Side-chain changes in a nanobody directed at the bacterial mercuric resistance operon regulatory protein

Target sequence: MVIVRISETAQAAGVGVETVRFYERRGLIEQPAKPTFGGHRRYPNETVERIRFIRRSQGIGFSLREIGELLSLRVDPEADCSVALGHTQDKLAEVDRKIASLQAIKAALEVLVQNCPGRGAISKCSIIDALATADESVELA

Starting nanobody (VHH) sequence: EVQLVESGGGVVQPGGSLRLSCVASRILISFGLMAWYRQTPGNQRDWLATIDSEGFTGYADSVKGRFTVSRDNAKNTVYLQMNSLRPEDTALYYCRDLILGYWGQGTLVTVSS

A model of the two together, with the target as the first chain:
């Protein structure tokens, strides 16, 4: 068994020690037992690959809870790829909803910009008036 | 290019409070793992607090109970609320995206009477 300290584990995984401890607190990696007579906790090499998996998955938008579910699949001999596909499709749908929301906001702002003459008394401003009166032109989908 | 811009630093008396802000552009903090660090002259940057995409937080022992990290996804902003400030909290404070590795430029906090 290759035994390394938390700092060596973090360095090998390309993260800070604080990130390793955060993943431990979230239950994504196991904290090894403290040695009986003092010294540093010892991490197996498998922990480095696990941290790399977590980091890569976070990089494409998975939450740590979702990553915990993916990690559980990896150790289940009856698990099918369709379960991982389902999690990925759910993430894609979440991203699609955020894109759609931003597109609706953009469209509403474009209408306000297009309808404004660009100068004049603020009391007669079409942008201010539309926002104050709940004009349909600022409605979001 | 990704940018992280910290603000809210300043001069405050011991026991006082400040709230730091970190506004992100070209990334969504709603998917990120965001952290605060601080640095005193001649020293490495010290980790203070982390917040994940689901709102879970972690703190360094030196600030636990006094500092609170939070976020506002709509404003794409991470906050650090600093209470019961001490002279040893004087430092340059940085925001960081731990997934992509980007740093902000820092905001100075000075705690002095």
């Amino acid at each position: 068994m290759v035994i390394v300290r938390i700092s060596e584990t973090a360095q090998a995984a390309g993260v800070g020690v604080e990130t390793v401890r955060f993943y431990e607190r979230r239950g994504l990696i196991e904290q090894p037992a403290k040695p009986t007579f003092g010294g540093h906790r010892r991490y197996p090499n498998e922990t480095v690959e696990r941290i790399r998996f977590i980091r890569r998955s976070q990089g494409i938008g998975f939450s740590l809870r979702e990553i915990g579910e993916l990690l559980s699949l990896r150790v289940d001999p009856e698990a099918d790829c369709s379960v991982a596909l389902g999690h990925t499709q759910d993430k894609l749908a979440e991203v699609d909803r955020k894109i759609a929301s931003l597109q609706a906001i953009k469209a509403a702002l474009e209408v306000l910009v297009q309808n404004c003459p660009g100068r004049g008394a603020i009391s007669k401003c079409s942008i201010i008036d539309a926002l104050a009166t709940a004009d349909e032109s600022v409605e979001l989908a | 290019e990704v940018q992280l811009v910290e603000s809210g630093g300043g001069v405050v008396q011991p026991g006082g409070s400040l709230r730091l802000s970190c506004v992100a552009s070209r990334i969504l903090i709603s998917f990120g793992l965001m952290a605060w660090y601080r640095q005193t002259p001649g020293n490495q940057r010290d980790w203070l607090a982390t917040i994940d995409s689901e709102g879970f937080t972690g703190y360094a022992d030196s600030v636990k109970g006094r500092f609170t990290v939070s976020r506002d996804n709509a404003k794409n902003t991470v906050y650090l609320q600093m209470n019961s400030l001490r002279p040893e909290d004087t430092a340059l404070y940085y925001c960081r995206d731990l997934i992509l590795g980007y740093w902000g430029q820092g905001t100075l906090v000075t705690v002095s009477s």

The site on the regulatory protein is mostly helical. In the starting design, binder Leu33, Thr50 and Asp52 gather around target Phe22, while binder Asp52, Glu54 and Phe56 meet target Arg26. Framework residues Tyr37 and Trp47 lie against target Glu18. Phe31 in CDR1 reaches target Gly61 and Lys98, and Ile99 in CDR3 rests on target Gln58.

Residues are numbered sequentially along each chain, without an antibody numbering scheme. All structures and binding outcomes here are computed, and none is measured. Each round alters the template, meaning the best design so far, and is compared with it.

Round 1. In the Leu33Tyr variant, predicted recognition of the target is far poorer than in the template. Leu33 in CDR1 sits against target Phe22, and with tyrosine the binder has no reliable placement. The larger, more polar ring may not fit the space that leucine fills. Leu33 stays.

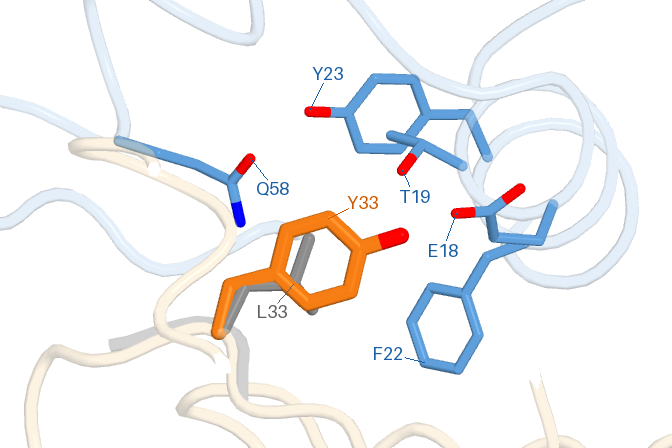
Leu33Tyr overlaid on the template pose, with the old side chain gray, the new one orange and target residues, including Thr19, Phe22 and Tyr23, blue. Dashes in these pictures mark polar contacts in a single prediction; the text goes by what most predictions agree on, which may be fewer bonds.

Round 2. The model says Thr50Gly greatly weakens the interface with the target. Thr50 in CDR2 also contacts target Phe22, and no dependable complex emerges without its side chain. Glycine probably leaves a gap beside the ring and makes the strand more flexible. The change is dropped.

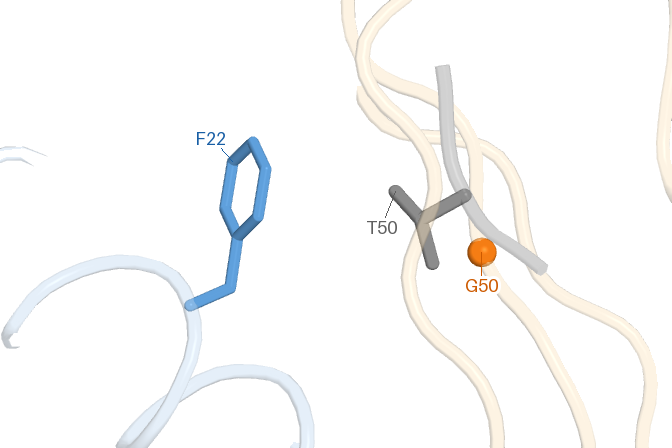
Thr50Gly beside target Phe22.

Round 3. With Ser53Lys, the predicted hold of the binder on the target loosens sharply. Ser53 in CDR2 only grazes target Ser63, yet the variant cannot be placed with confidence. So slight a contact does not explain the loss, although a long cationic side chain may be hard to accommodate beside this target loop. Ser53 stays.

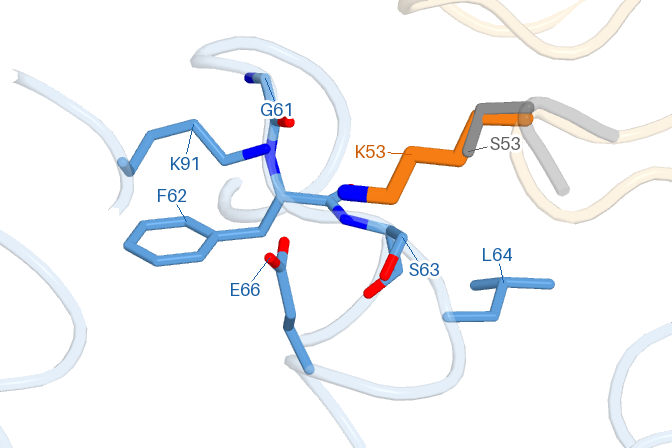
Ser53Lys overlaid on the template pose, near target Ser63, Glu66 and Lys91.

Round 4. In the Ser30Arg variant, modelled recognition is poorer than in the template. Ser30 in CDR1 makes marginal contact with target Lys98. Arginine forms a salt bridge with target Glu94 but also brings its positive charge close to that lysine. The bridge apparently fails to repay the cost, and the change is dropped.

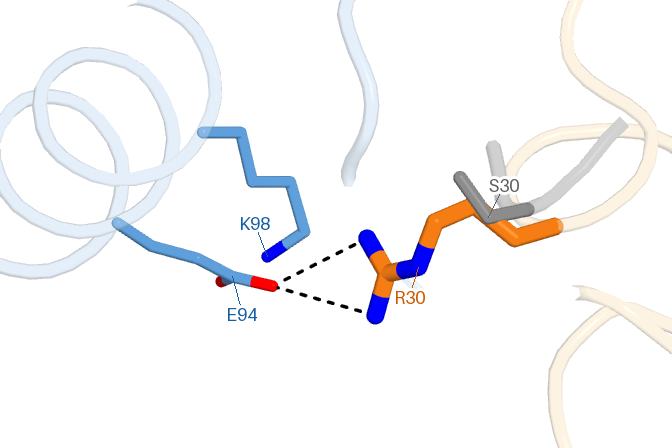
Ser30Arg with target Glu94 and Lys98.

Round 5. Asp52Glu and Thr57Asn together greatly weaken the modelled interface. In CDR2, Asp52 lies against target Phe22 and Leu64 and forms a salt bridge with Arg26, whereas Thr57 only brushes Phe22. The variant has no trustworthy pose. Glutamate keeps the charge, so its extra length is a plausible cause, but the two changes are not separated. Neither is kept.

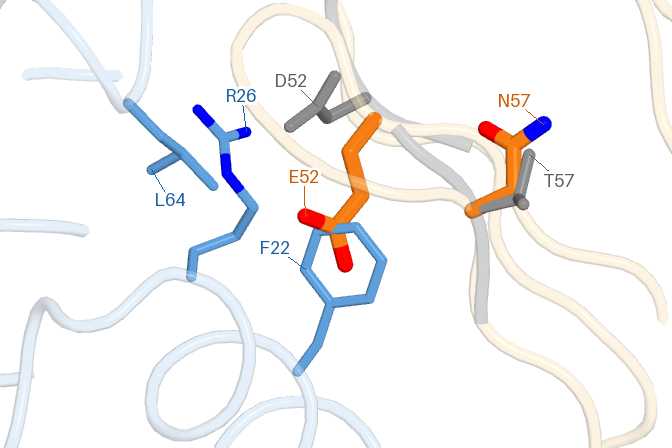
Asp52Glu and Thr57Asn overlaid on the template pose, with target Phe22, Arg26 and Leu64.

Round 6. With Asp52Asn and Gly58Glu, the computed hold on the target loosens drastically. Asparagine removes the charge that pairs with target Arg26, and glutamate adds bulk where binder Gly58 skims target Phe22 and Arg25. Either could be responsible, and the model settles on no clear complex. Both are discarded.

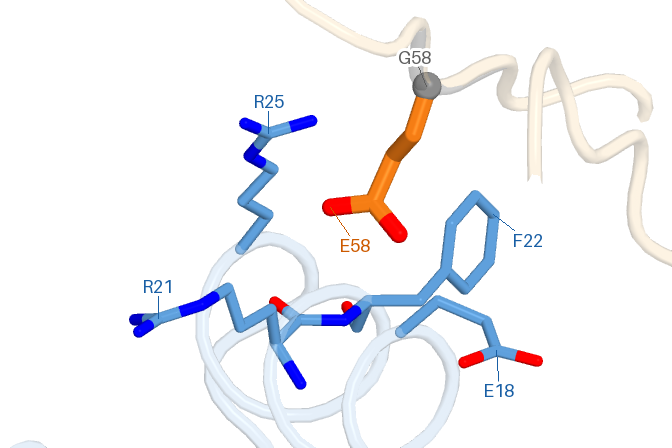
Gly58Glu overlaid on the template pose, with target Glu18, Arg21, Phe22 and Arg25.

Round 7. In the variant carrying Phe31Tyr and Asp52Val, predicted recognition is far poorer. Tyrosine adds a hydroxyl to the ring that meets target Gly61 and Lys98, while valine cannot form the salt bridge to target Arg26. No reliable pose results. Loss of the aspartate is the likelier cause, though this round alone cannot show it. The template stands.

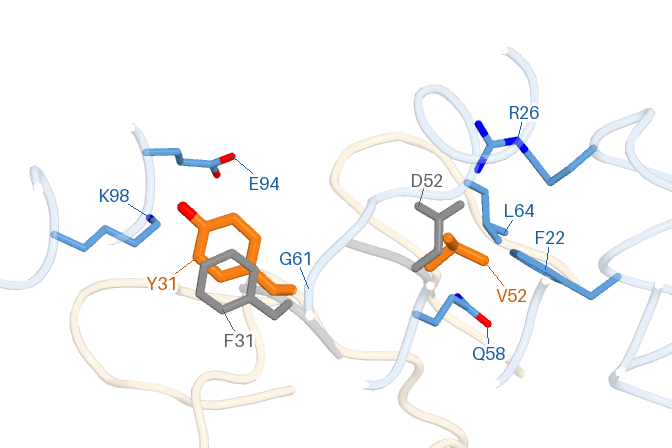
Phe31Tyr and Asp52Val overlaid on the template pose, near target Phe22, Arg26, Gly61 and Lys98.

Round 8. The model says Glu54Asp with Gly58Ala strengthens the interface. Glu54 in CDR2 forms salt bridges with target Arg26 and Arg65. The shorter Asp54 gives up the Arg65 bridge, keeps the Arg26 bridge and a hydrogen bond to the Arg65 backbone, and adds hydrogen bonds to target Ser63 and the Leu64 backbone. Binder Ala58 sets a methyl group against target Phe22 and Arg25, which glycine scarcely reaches. Either change could supply the gain, and both enter the template.

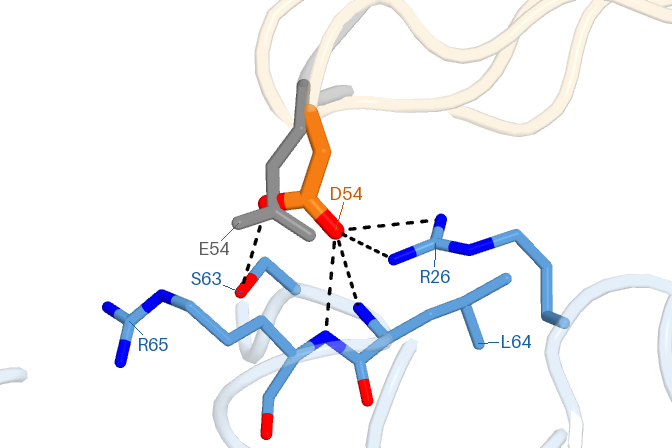
Glu54Asp with target Arg26, Ser63, Leu64 and Arg65.

Round 9. With Asp52Tyr, the predicted hold loosens severely. The binder loses its defined placement, and this time position 52 is the only one altered. A bulky neutral ring probably cannot occupy the aspartate's place by target Phe22 and Leu64, and it offers no charge to Arg26. Asp52 stays.

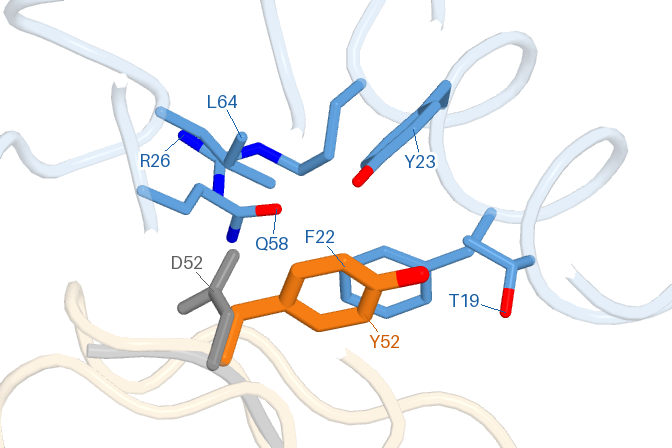
Asp52Tyr overlaid on the template pose, near target Phe22, Tyr23, Arg26 and Leu64.

Round 10. In the variant carrying Leu98Thr and Ile99Glu, computed recognition is far poorer. In CDR3, Leu98 lightly touches target Glu18 and Thr19, and threonine retains only the latter contact. Glu99 keeps isoleucine's backbone hydrogen bond to target Arg55 and its packing against target Gln58, and adds a hydrogen bond to that glutamine. Elsewhere, binder Phe31 loses contact with target Val95. Replacing two hydrophobic side chains with polar ones may cost more than the new bond returns. Neither change is isolated, and neither is kept.

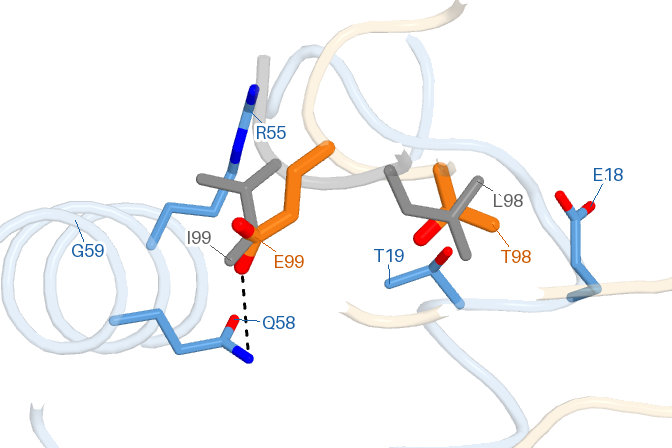
Leu98Thr and Ile99Glu with target Glu18, Thr19, Arg55 and Gln58.

Round 11. Leu33Ile with Asp52Tyr greatly weakens the modelled interface. Both original residues contact target Phe22, and the variant again lacks a credible pose. Asp52Tyr does this by itself in round 9, so the effect of isoleucine remains unknown. Both changes are dropped.

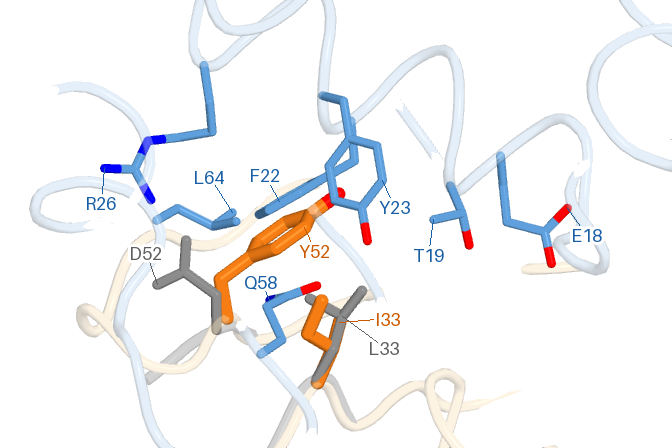
Leu33Ile and Asp52Tyr overlaid on the template pose, near target Phe22, Arg26 and Leu64.

Round 12. With Phe31Tyr, the predicted hold on the target tightens. Phe31 lies against target Gly61, Val95 and Lys98. Tyrosine keeps the Gly61 and Lys98 contacts, exchanges Val95 for Glu94, and hydrogen bonds to both Glu94 and Lys98. A ring with a neutral polar tip appears to suit this pair of opposite charges. The result also points to Asp52Val as the problem in round 7, although the template there differs. Tyr31 is carried forward.

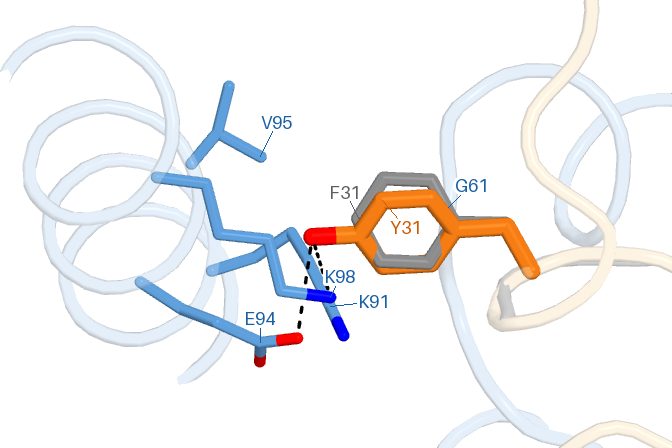
Phe31Tyr with target Gly61, Glu94, Val95 and Lys98.

Round 13. In the Ser30Glu variant, predicted recognition is about equal to that of the template. Where serine hardly reaches target Lys98, glutamate forms a salt bridge with it, but also approaches the like charge of target Glu94. Binder Tyr31 loses its hydrogen bond to that lysine, and binder Phe56 gains contact with target Phe22. As in round 4, a charge here brings both attraction and repulsion, and this time gains and losses seem to cancel. Ser30 stays.

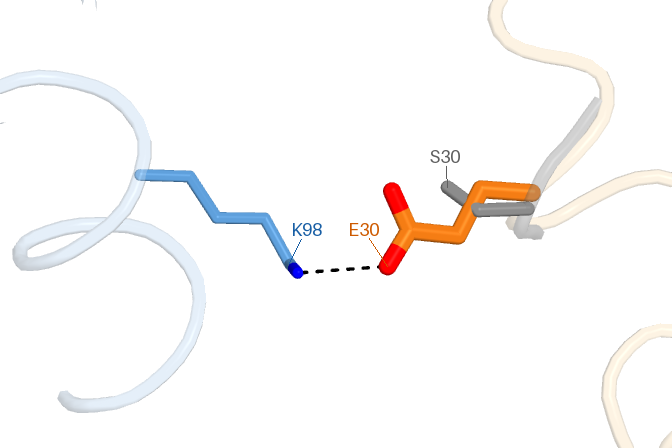
Ser30Glu beside target Lys98.

Round 14. The model says Leu98Ile leaves the interface about as strong as before. Isoleucine rests more fully on target Thr19 than leucine does, but neighbouring binder Ile99 loses its backbone hydrogen bond to target Arg55. The trade appears even, and the template keeps Leu98.

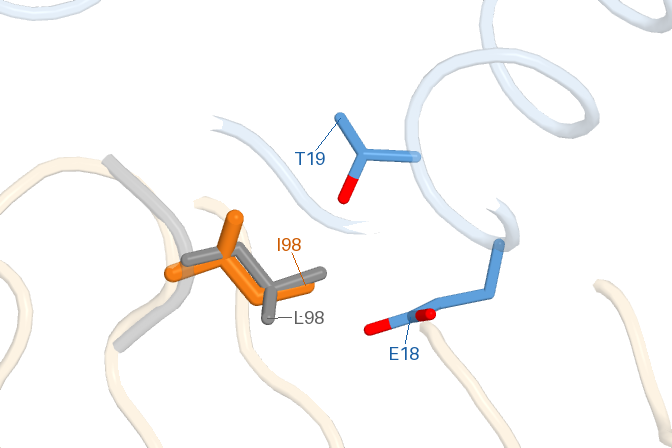
Leu98Ile with target Glu18 and Thr19.

Round 15. With Thr50Lys, the computed hold loosens greatly. Threonine's contact with target Phe22 gives way to a complex that the model cannot resolve. Taken with round 2, this suggests that the position needs a compact side chain, with glycine offering too little and lysine too much length or charge. Thr50 stays.

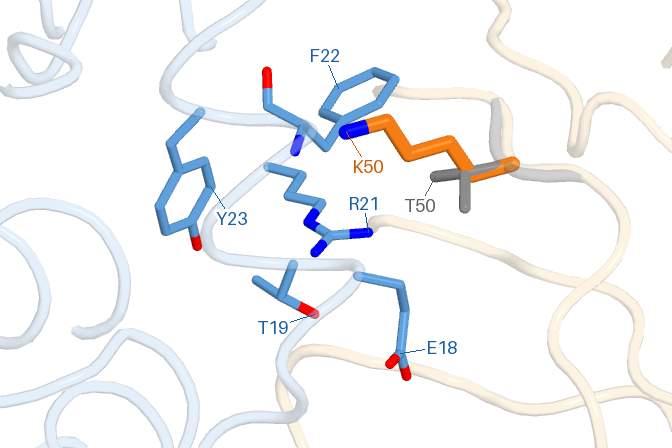
Thr50Lys overlaid on the template pose, near target Glu18, Arg21 and Phe22.

Round 16. In the variant carrying Tyr31Phe and Asp54Thr, modelled recognition is far poorer. Phenylalanine lacks the hydroxyl that bonds to target Glu94 and Lys98, threonine lacks the charge that pairs with target Arg26, and no dependable pose is found. The variant differs from the round 8 design only by Thr54, which implicates that residue in the lost pose, perhaps through its missing charge or branched shape. Both changes are discarded.

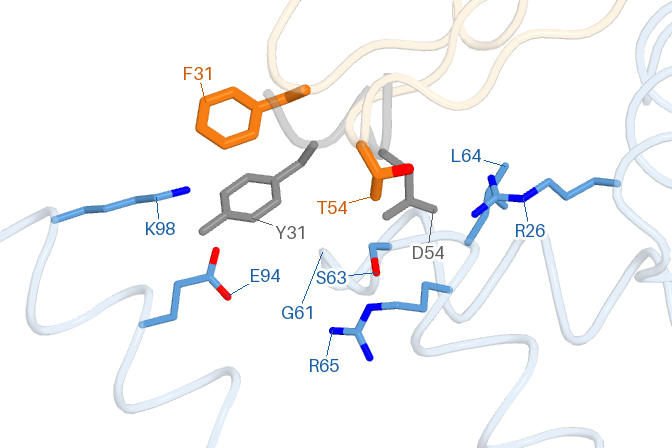
Tyr31Phe and Asp54Thr overlaid on the template pose, near target Arg26, Ser63, Glu94 and Lys98.

Round 17. Asp54Glu leaves the predicted strength of the interface essentially unchanged. Glutamate regains the salt bridge to target Arg65 and keeps both the Arg26 bridge and the bond to the Arg65 backbone, but gives up the hydrogen bonds to target Ser63 and Leu64. Either acid therefore serves, which suggests that Gly58Ala supplies most of the gain in round 8. The template keeps Asp54.

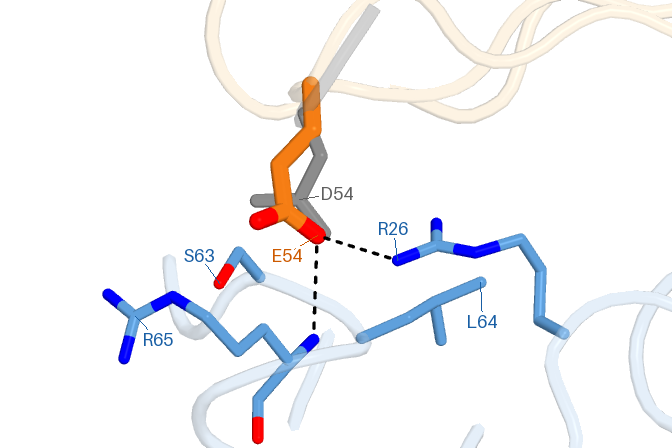
Asp54Glu with target Arg26, Ser63, Leu64 and Arg65.

The best design is that of round 12, which carries Phe31Tyr, Glu54Asp and Gly58Ala. It is predicted to bind better than the starting design, and its interface is modelled with moderate confidence.

Final sequence: EVQLVESGGGVVQPGGSLRLSCVASRILISYGLMAWYRQTPGNQRDWLATIDSDGFTAYADSVKGRFTVSRDNAKNTVYLQMNSLRPEDTALYYCRDLILGYWGQGTLVTVSS

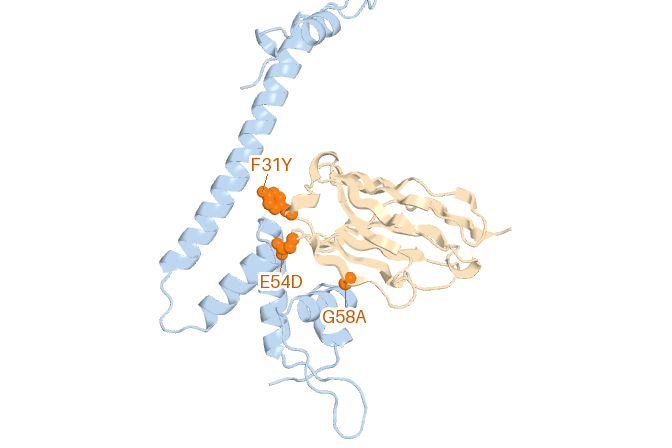
The whole final complex, with the target pale blue, the binder pale orange and the side chains that differ from the start shown as orange spheres.

The predictions favor a binder that surrounds target Phe22 with small or medium side chains, namely Leu33, Thr50, Asp52 and Ala58, and presents two acids to target Arg26. Aspartate is preferred at binder position 52, where every variant with a replacement fares far worse, while position 54 accepts aspartate or glutamate. At position 31 they favor tyrosine, which both packs and hydrogen bonds at target Glu94 and Lys98. Hydrophobic residues appear preferable at binder positions 98 and 99. Binder Tyr37 and Trp47 on target Glu18, and Phe56 on target Arg26, complete the interface, though alternatives there are untested.

The predictions disfavor tyrosine at binder position 33 or 52, glycine or lysine at 50, lysine at 53 and threonine at 54. They also show no benefit from a charge at position 30, where a salt bridge to one target residue comes with repulsion from its neighbour on the helix.